Client: What are the two sequences?

Consultant: The target is 5-aminolevulinic acid synthase from Paracoccaceae, possibly just one domain of it: MRLKTIGLAAGLMLASTALVSAQDIQAESYQLDGVQITVIAHPFLAEDELMTLRLVGQNRDALELFVPDGPGYAALAIAPEEGFVRNGVPVDSAIAISGLQDIDTARASALEACDAARQTTQNCVVALEVAPR

The starting design is an 84-residue minibinder: SEEELEEIRKKYEEVAEEAREYEEEEYEKIKSKKARRIFSLLVSMLALPRYSLRNADEATAKKYLEGGKKFLKFIKEMYEELAQ

Structure prediction before any mutation:
């Protein structure tokens, strides 16, 4: 009757605290000419997609696509099931927003635009962020 | 002016179209499947600023156009490395 130890220990440890601590989606930061670029390595990104984001995040001319007018925050949002290219065509849901006043606004704007354009059910996620240093 | 802004947007689309035409001509010359996919992804990334470009004022739109031109140059430079 005083077997409380079984229920107590099992319940707390099996609350899967380790599982909730989570699969960390790896973020990779780069510094380039007064900006910080963060590439978010979501598991759904194919190796070539992730490598492409890394190439862009490390090249000044490529980065101009996202931060054309100097200091400002930017984010790229992608639908997990759609990526960049589907059936050989650029994907309408992959959207970058730039020139914003803070990273939270850039994230929210990119996610809203991506979610409005996606044709699949999974919510969009941010794959790349740019912030002034 | 609205006419100048729309001309800038049209010029951006011409840059993106030049990149797509370049891809169509050069894609099959790349031997590596991985390199081909990276090349195609880079070309597709020119579509990413369109939402912001539609909402930009004239000064900002000119900067997007310059960014697009720089990115096209980057694509062509990467092609030289990918086409091995």
């Amino acid at each position: 009757m005083r077997l409380k130890t079984i229920g107590l220990a099992a319940g707390l440890m099996l609350a899967s605290t380790a599982l909730v601590s989570a699969q960390d989606i790896q973020a990779e930061s780069y510094q380039l000419d007064g900006v910080q670029i963060t590439v978010i390595a979501h598991p759904f990104l194919a190796e070539d997609e992730l490598m492409t984001l890394r190439l862009v995040g490390q090249n000044r001319d490529a980065l101009e696509l996202f931060v054309p007018d100097g200091p400002g925050y930017a984010a790229l949002a992608i639908a997990p099931e759609e990526g960049f290219v589907r059936n050989g065509v650029p994907v309408d849901s992959a959207i970058a927003i730039s020139g914003l006043q803070d990273i939270d606004t850039a994230r929210a704007s990119a996610l809203e635009a991506c979610d409005a354009a996606r044709q699949t059910t999974q919510n969009c996620v941010v794959a790349l962020e740019v912030a002034p240093r | 002016s609205e006419e100048e802004l729309e001309e800038i947007r049209k010029k951006y689309e011409e840059v993106a179209e030049e990149a797509r035409e370049y891809e169509e001509e050069e894609y099959e010359k790349i031997k590596s499947k991985k390199a081909r996919r990276i090349f195609s992804l880079l070309v597709s990334m020119l579509a990413l600023p369109r939402y912001s470009l539609r909402n930009a004022d004239e000064a900002t739109a000119k900067k997007y156009l310059e960014g697009g031109k720089k990115f096209l140059k980057f694509i062509k430079e990467m092609y030289e490395e990918l086409a091995q």

Client: Where do they meet?

Consultant: The binder's second helix runs from the target's helical residues Glu47, Asp48, Met51 and Thr52 across to the strand residues Leu76 and Ile95 to Ile97. Its third helix covers a target stretch from Leu55 to Asp69. All structures and effects on binding here come from a prediction model, and none is measured in a laboratory. Each variant mutates the reference, the best binder so far.

Client: What does Gly67Met do? That third-helix glycine only grazes target Asp61, Glu64 and Leu65.

Consultant: Predicted binding is weaker. Met67 reaches target Glu64, Leu65 and Pro68, but binder Lys70 loses Asp61 and Glu64. The long side chain probably crowds its neighbor.

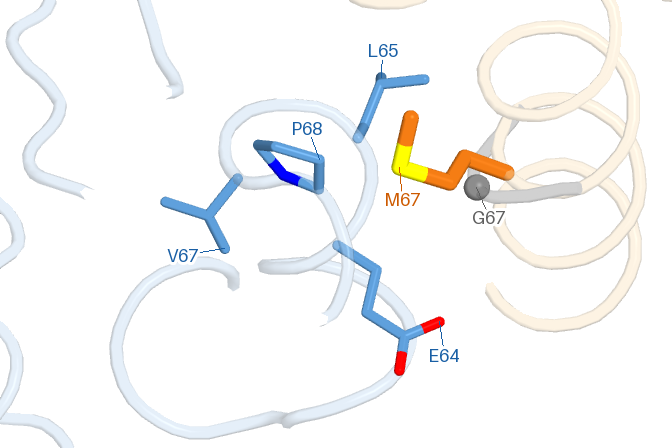
Gly67Met by target Glu64, Leu65 and Pro68, with the old residue in gray, the new in orange and the target's in blue. Dashes in these pictures mark polar contacts in a single prediction; the text goes by what most predictions agree on, which may be fewer bonds.

Client: And Leu42Ile + Met45Trp + Phe74Ala? Leu42 rests on target Thr52, Met45 on Val56 and Phe66, and Phe74 on Asn59 and Ala62.

Consultant: The combination is predicted to destabilize the complex. Ile42 meets target Leu55, Trp45 spreads over Thr52, Leu53, Val56 and Leu65, and Ala74 touches Asp61. Added bulk at 45 or the missing ring at 74 could be responsible; the effects can't be separated.

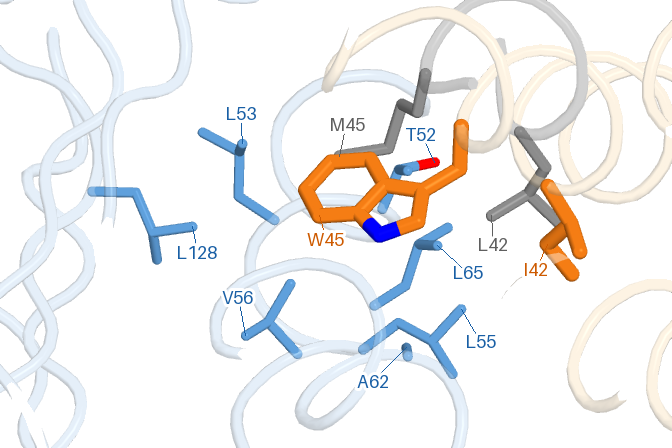
Met45Trp and Leu42Ile near target Thr52, Leu53, Leu55, Val56 and Leu65.

Client: What about Ala47Glu + Ser52Glu + Lys63Gln? Ala47 touches target Pro90, Ser52 hydrogen-bonds to the Ala96 backbone, and Lys63 lies against Pro68 and Asp69.

Consultant: These give weaker predicted binding. Binder Glu47 and Gln63 keep the old partners, and Gln63 adds a hydrogen bond to target Asp69, but Glu52 has no stable contact. Losing serine's short link to the strand is one plausible cost.

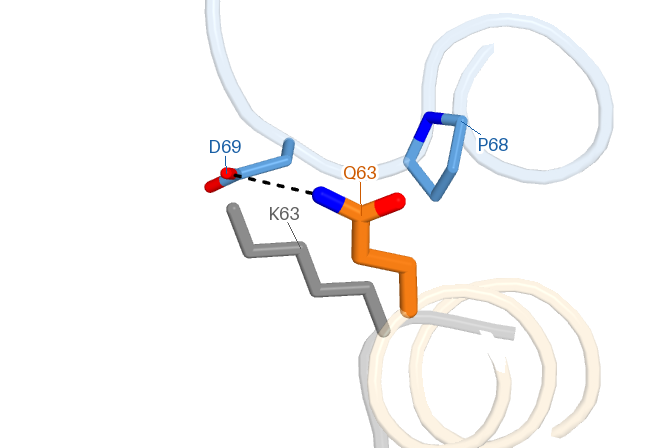
Lys63Gln beside target Pro68 and Asp69, with the old binder laid onto the new pose.

Client: Phe71 sits on target Val56, Ala62 and Leu65. How does Phe71Ile fare?

Consultant: Predicted binding is far weaker, and the binder has no reliable placement. Isoleucine is hydrophobic too, but its shorter, branched shape presumably cannot cover this patch as a flat ring does.

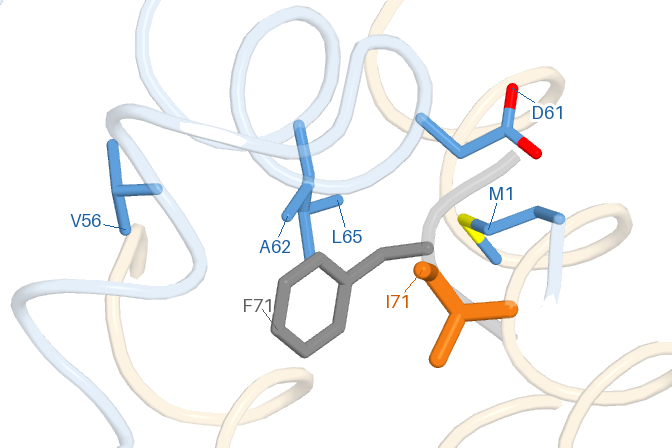
Phe71Ile near target Val56, Asp61, Ala62 and Leu65.

Client: Suppose it comes in Tyr12His + Ala47Leu + Phe71Ile? Tyr12, in the first helix, just brushes target Leu65, and Ala47 touches Pro90.

Consultant: This is predicted to destabilize the complex greatly, again leaving the pose uncertain. Phe71Ile does that alone, so we learn only that the other mutations don't rescue it.

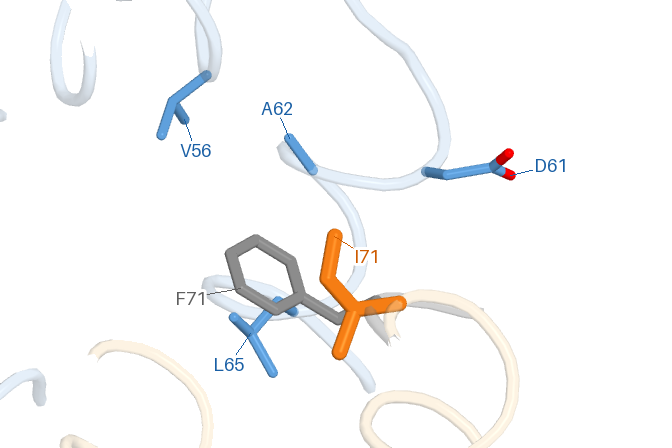
Phe71Ile, within the triple variant, near target Val56, Asp61, Ala62 and Leu65.

Client: What happens with Phe74Asn, replacing the ring that lies on target Asn59 and Ala62?

Consultant: Predicted binding weakens. Asn74 hardly reaches target Asp61, and the binder shifts, with its Arg37 replacing Lys34 as the salt-bridge partner of target Glu47. The ring probably helps hold the binder in register.

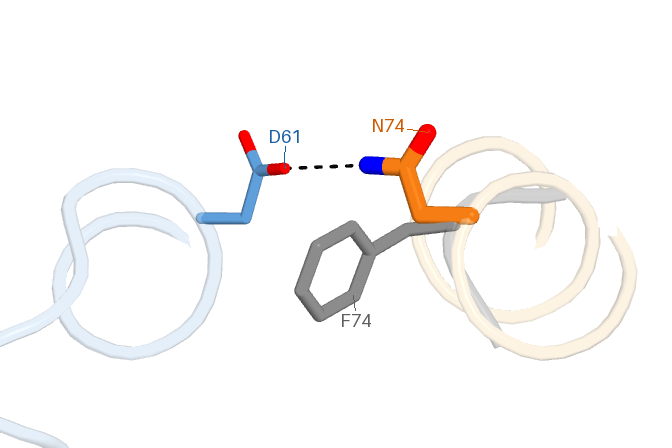
Phe74Asn near target Asp61, with the old binder laid onto the new pose.

Client: And Phe74Asp, at the same spot?

Consultant: Much weaker predicted binding, with no trustworthy pose. Besides removing the ring, it would put a negative charge near target Asp61, which may explain why it does worse than asparagine.

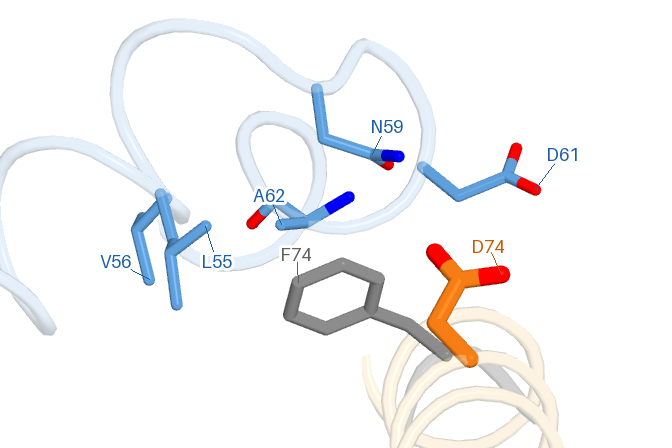
Phe74Asp laid onto the reference pose, near target Asn59, Asp61 and Ala62.

Client: Glutamine is longer and uncharged. What does Phe74Gln give?

Consultant: It is predicted to destabilize the complex severely, and the placement is again unreliable. So charge can't be the whole story: the shared loss is a broad nonpolar surface. Why glutamine falls below asparagine is unclear.

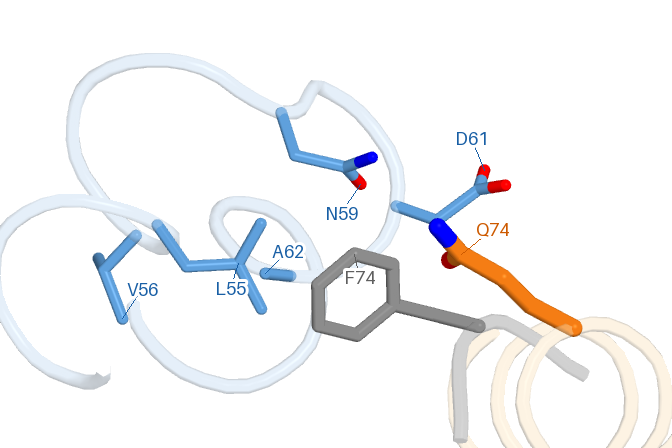
Phe74Gln near target Leu55, Asn59, Asp61 and Ala62.

Client: How about Met45Arg? The methionine, in the second helix, contacts target Val56 and Phe66.

Consultant: Predicted binding becomes far weaker, and no dependable pose emerges. Burying a charge among these nonpolar side chains is likely to be costly.

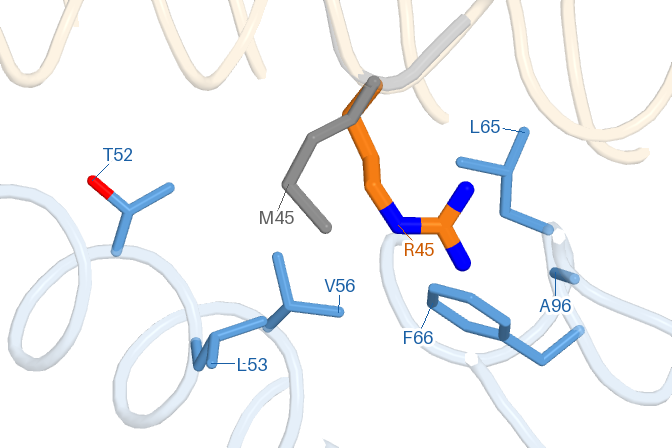
Met45Arg laid onto the reference pose, near target Thr52, Val56, Leu65 and Phe66.

Client: What does Gly67Ala do, where glycine skims target Asp61, Glu64 and Leu65?

Consultant: Predicted binding is stronger, and this becomes the reference. Ala67 nestles against target Glu64 and Leu65. Binder Thr60 gains a hydrogen bond and Lys63 a salt bridge to target Asp69, though Met45 leaves Val56 and Phe66. A methyl group probably fills the gap without methionine's crowding, and alanine also favors a helix more than glycine does.

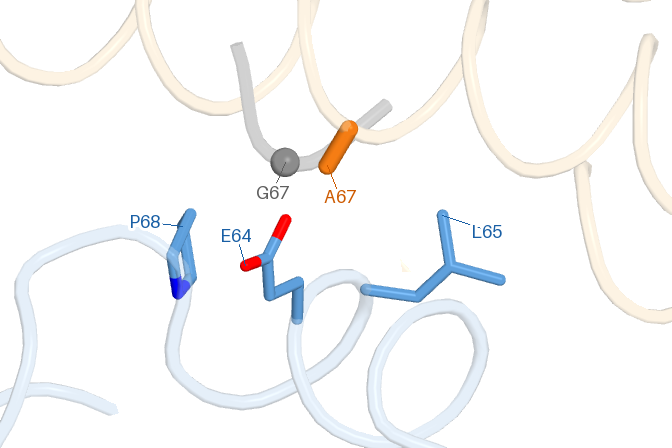
Gly67Ala beside target Glu64, Leu65 and Pro68.

Client: And Leu46Trp + Tyr51Leu + Lys63Phe? Leu46 grazes target Leu65, Tyr51 covers Ile95, Ile97 and Ala113, and Lys63 touches Pro68 and pairs with Asp69.

Consultant: Together they are predicted to destabilize the complex substantially. Trp46 finds no lasting partner, Leu51 retains only target Ile97, and Phe63 stays in place but cannot form the salt bridge. Binder Ser52 also loses its hydrogen bond. Any of these could contribute.

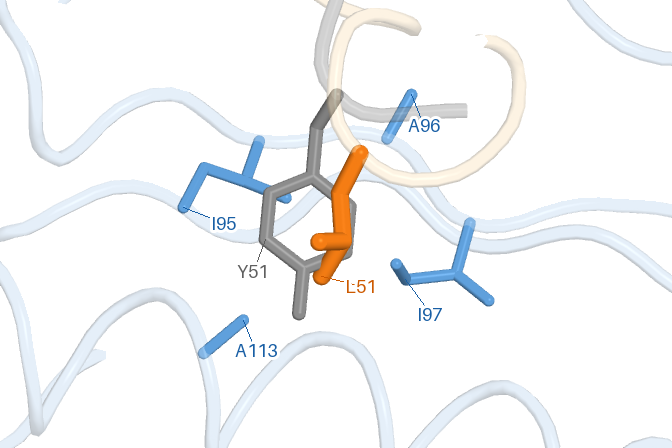
Tyr51Leu near target Ile95, Ala96, Ile97 and Ala113.

Client: What of Glu6Lys + Lys34Leu + Leu48Thr? In this reference, Glu6 and Lys34 have no persistent target contact, while Leu48 lies on Phe66 and Phe84.

Consultant: Predicted binding is far stronger, so all three carry forward. The pose shifts, and Leu34 settles against target Glu47, Asp48 and Met51. Thr48 meets target Leu76 and Ala94, and its backbone hydrogen-bonds to that of Ala96. Lys6 stays off the interface. The smaller threonine may let the helix approach the strand while leucine adds nonpolar contact, but this variant can't divide the credit.

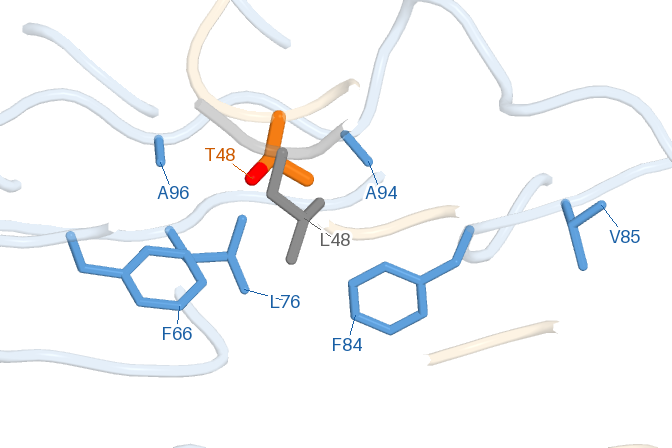
Leu48Thr among target Phe66, Leu76, Phe84, Ala94 and Ala96.

Client: How does Ser40Glu + Met45Leu + Phe71His compare? Ser40 has no regular partner, Met45 now touches target Phe84, and Phe71 still covers Val56, Ala62 and Leu65.

Consultant: Predicted binding is about the same, and the reference stays. Glu40 reaches target Val85, Leu45 keeps Phe84, and His71 holds Ala62 and Leu65 but not Val56. Histidine's flat ring may stand in for phenylalanine, although the other mutations could be masking a cost.

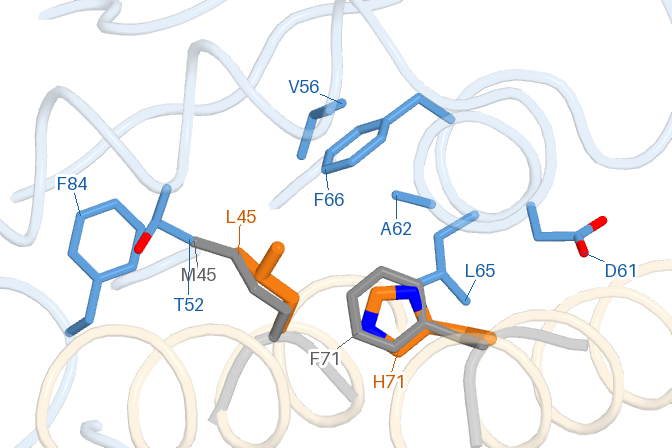
Met45Leu and Phe71His near target Val56, Ala62, Leu65 and Phe84.

Client: Arg37 forms a salt bridge with target Asp48. What follows from Arg37Glu?

Consultant: A large predicted destabilization of the complex. Glu37 still lies against target Asp48, so attraction presumably turns into repulsion. Binder Leu34 also loses target Met51.

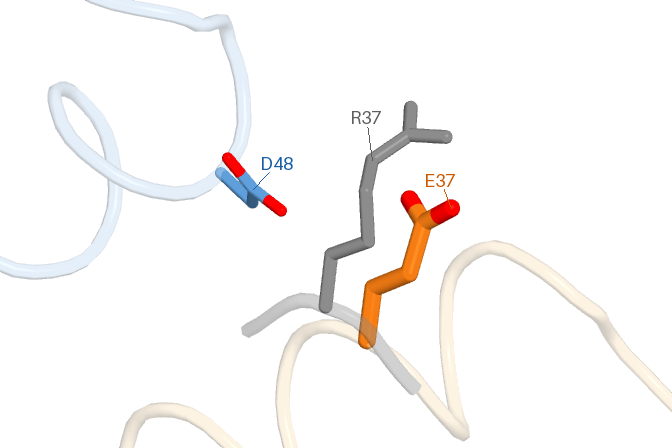
Arg37Glu beside target Asp48.

Client: And Leu41Asn? The leucine contacts target Asp48, Glu49, Thr52 and Phe84.

Consultant: It is predicted to stabilize the complex and joins the reference. Asn41 hydrogen-bonds to target Asp48 and Thr52 while still touching Phe84. This pocket is partly polar, and an amide can probably satisfy groups that leucine merely covers.

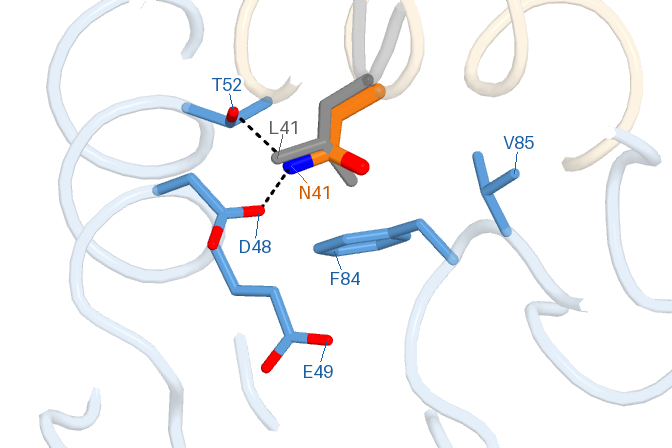
Leu41Asn among target Asp48, Glu49, Thr52 and Phe84.

Client: What about Arg37Lys + Thr48Ile + Tyr51Val? Arg37 pairs with target Asp48, Thr48 sits by Leu76, Ala94 and the Ala96 backbone, and Tyr51 covers Ile95, Ile97 and Ala113.

Consultant: Predicted binding ends up much weaker. Lys37 touches target Asp48 without a salt bridge, Ile48 moves to Phe66, and Val51 loses steady contact. Both hydrogen bonds to target Ala96 disappear. The grip on the strand seems to give way, though no single mutation can be blamed.

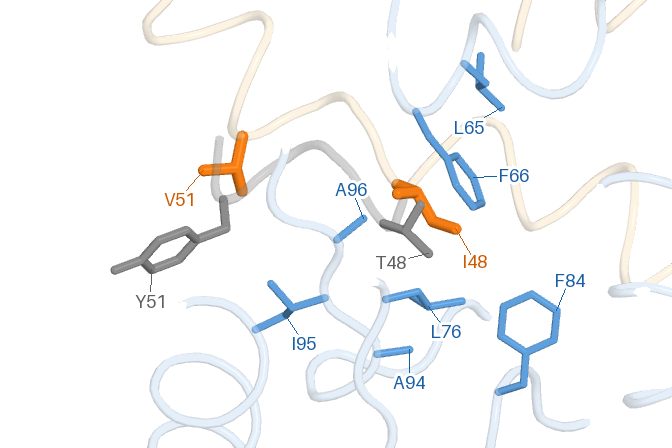
Thr48Ile and Tyr51Val near target Phe66, Leu76, Ala94, Ile95 and Ala96.

Client: What does Thr48Val alone do at that spot by the strand?

Consultant: It gives weaker predicted binding. Val48 contacts target Phe66 and Pro90, giving up Leu76, Ala94 and the backbone hydrogen bond. Valine is about threonine's size, so smallness isn't enough. Leucine, isoleucine and valine all lean toward target Phe66, which suggests that the hydroxyl favors the position by the strand, even though the bond itself uses backbone atoms.

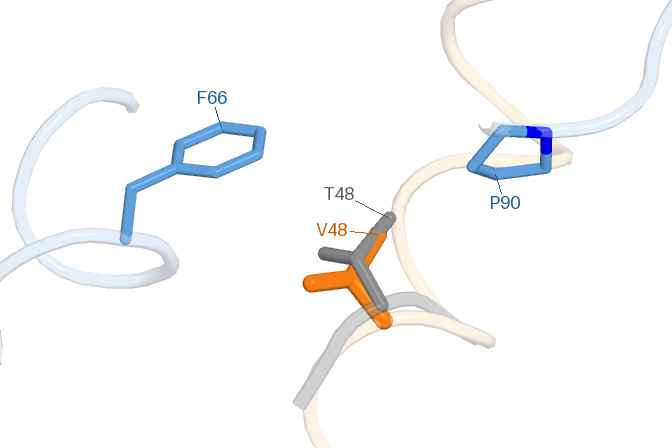
Thr48Val near target Phe66 and Pro90, with the old binder laid onto the new pose.

Client: And Ser40Asn, where serine only brushes target Val85?

Consultant: Predicted binding is essentially unchanged, so Ser40 stays. Asn40 makes the same glancing contact, as might be expected at the rim of an interface.

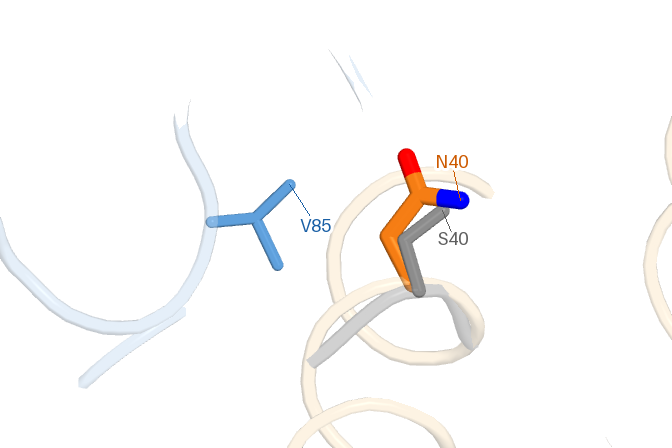
Ser40Asn near target Val85.

Client: How does Phe71Arg fare on the target's Val56, Ala62 and Leu65 patch?

Consultant: It is predicted to destabilize the complex sharply. Arg71 keeps target Leu65 and hydrogen-bonds to the Glu64 backbone, but abandons Val56 and Ala62, and the binder shifts. One polar bond apparently cannot replace the ring's packing.

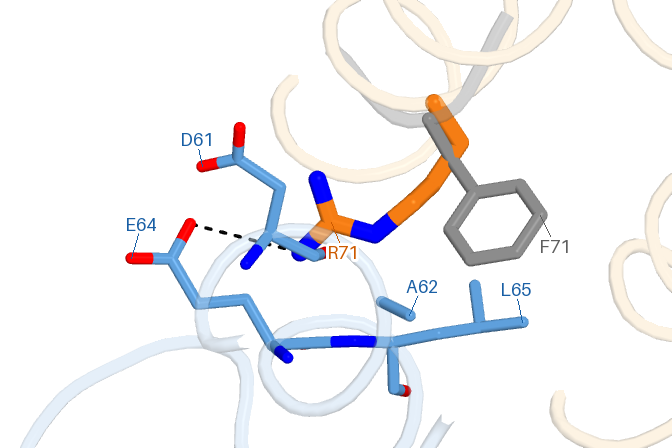
Phe71Arg near target Ala62, Glu64 and Leu65, with the old binder laid onto the new pose.

Client: Which design comes out best?

Consultant: The one carrying Glu6Lys + Lys34Leu + Leu41Asn + Leu48Thr + Gly67Ala. Its predicted binding is far stronger than the starting design's, and its interface is modelled with confidence.

Its sequence is: SEEELKEIRKKYEEVAEEAREYEEEEYEKIKSKLARRIFSNLVSMLATPRYSLRNADEATAKKYLEAGKKFLKFIKEMYEELAQ

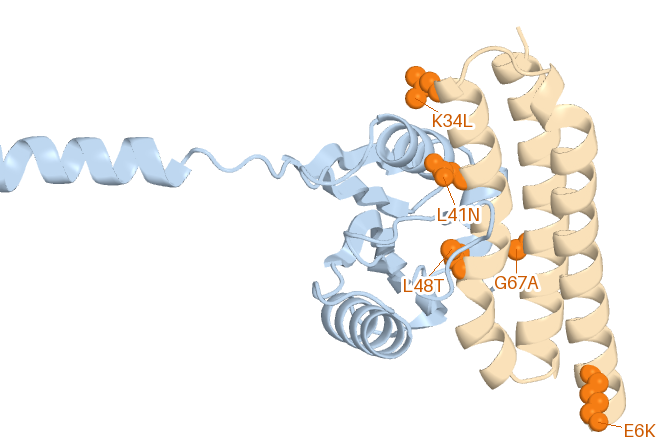
The whole final complex, with the target pale blue, the binder pale orange and the side chains that differ from the start as orange spheres.

Client: So what does this target want from a binder?

Consultant: On the binder's second helix, the predictions favor Arg37 opposite target Asp48, an asparagine at 41 to hydrogen-bond with Asp48 and Thr52, and threonine at 48 beside the strand. They also support Leu34 against target Met51, Tyr51 over Ile95, Ile97 and Ala113, and Ser52 at the Ala96 backbone, though those positions change only alongside others. Position 45 appears to suit a medium-sized nonpolar side chain, while 40 looks tolerant.

On the third helix, they favor a small alanine at 67 and flat rings at 71 and 74, covering the target patch around Val56, Ala62 and Leu65. Binder Lys63 and Lys70 flank these with salt bridges to target Asp69 and Glu64.

The predictions argue against an acid at 37, arginine at 45, a purely nonpolar replacement for Thr48, a long side chain at 67, isoleucine or arginine at 71, and amides or acids in place of Phe74.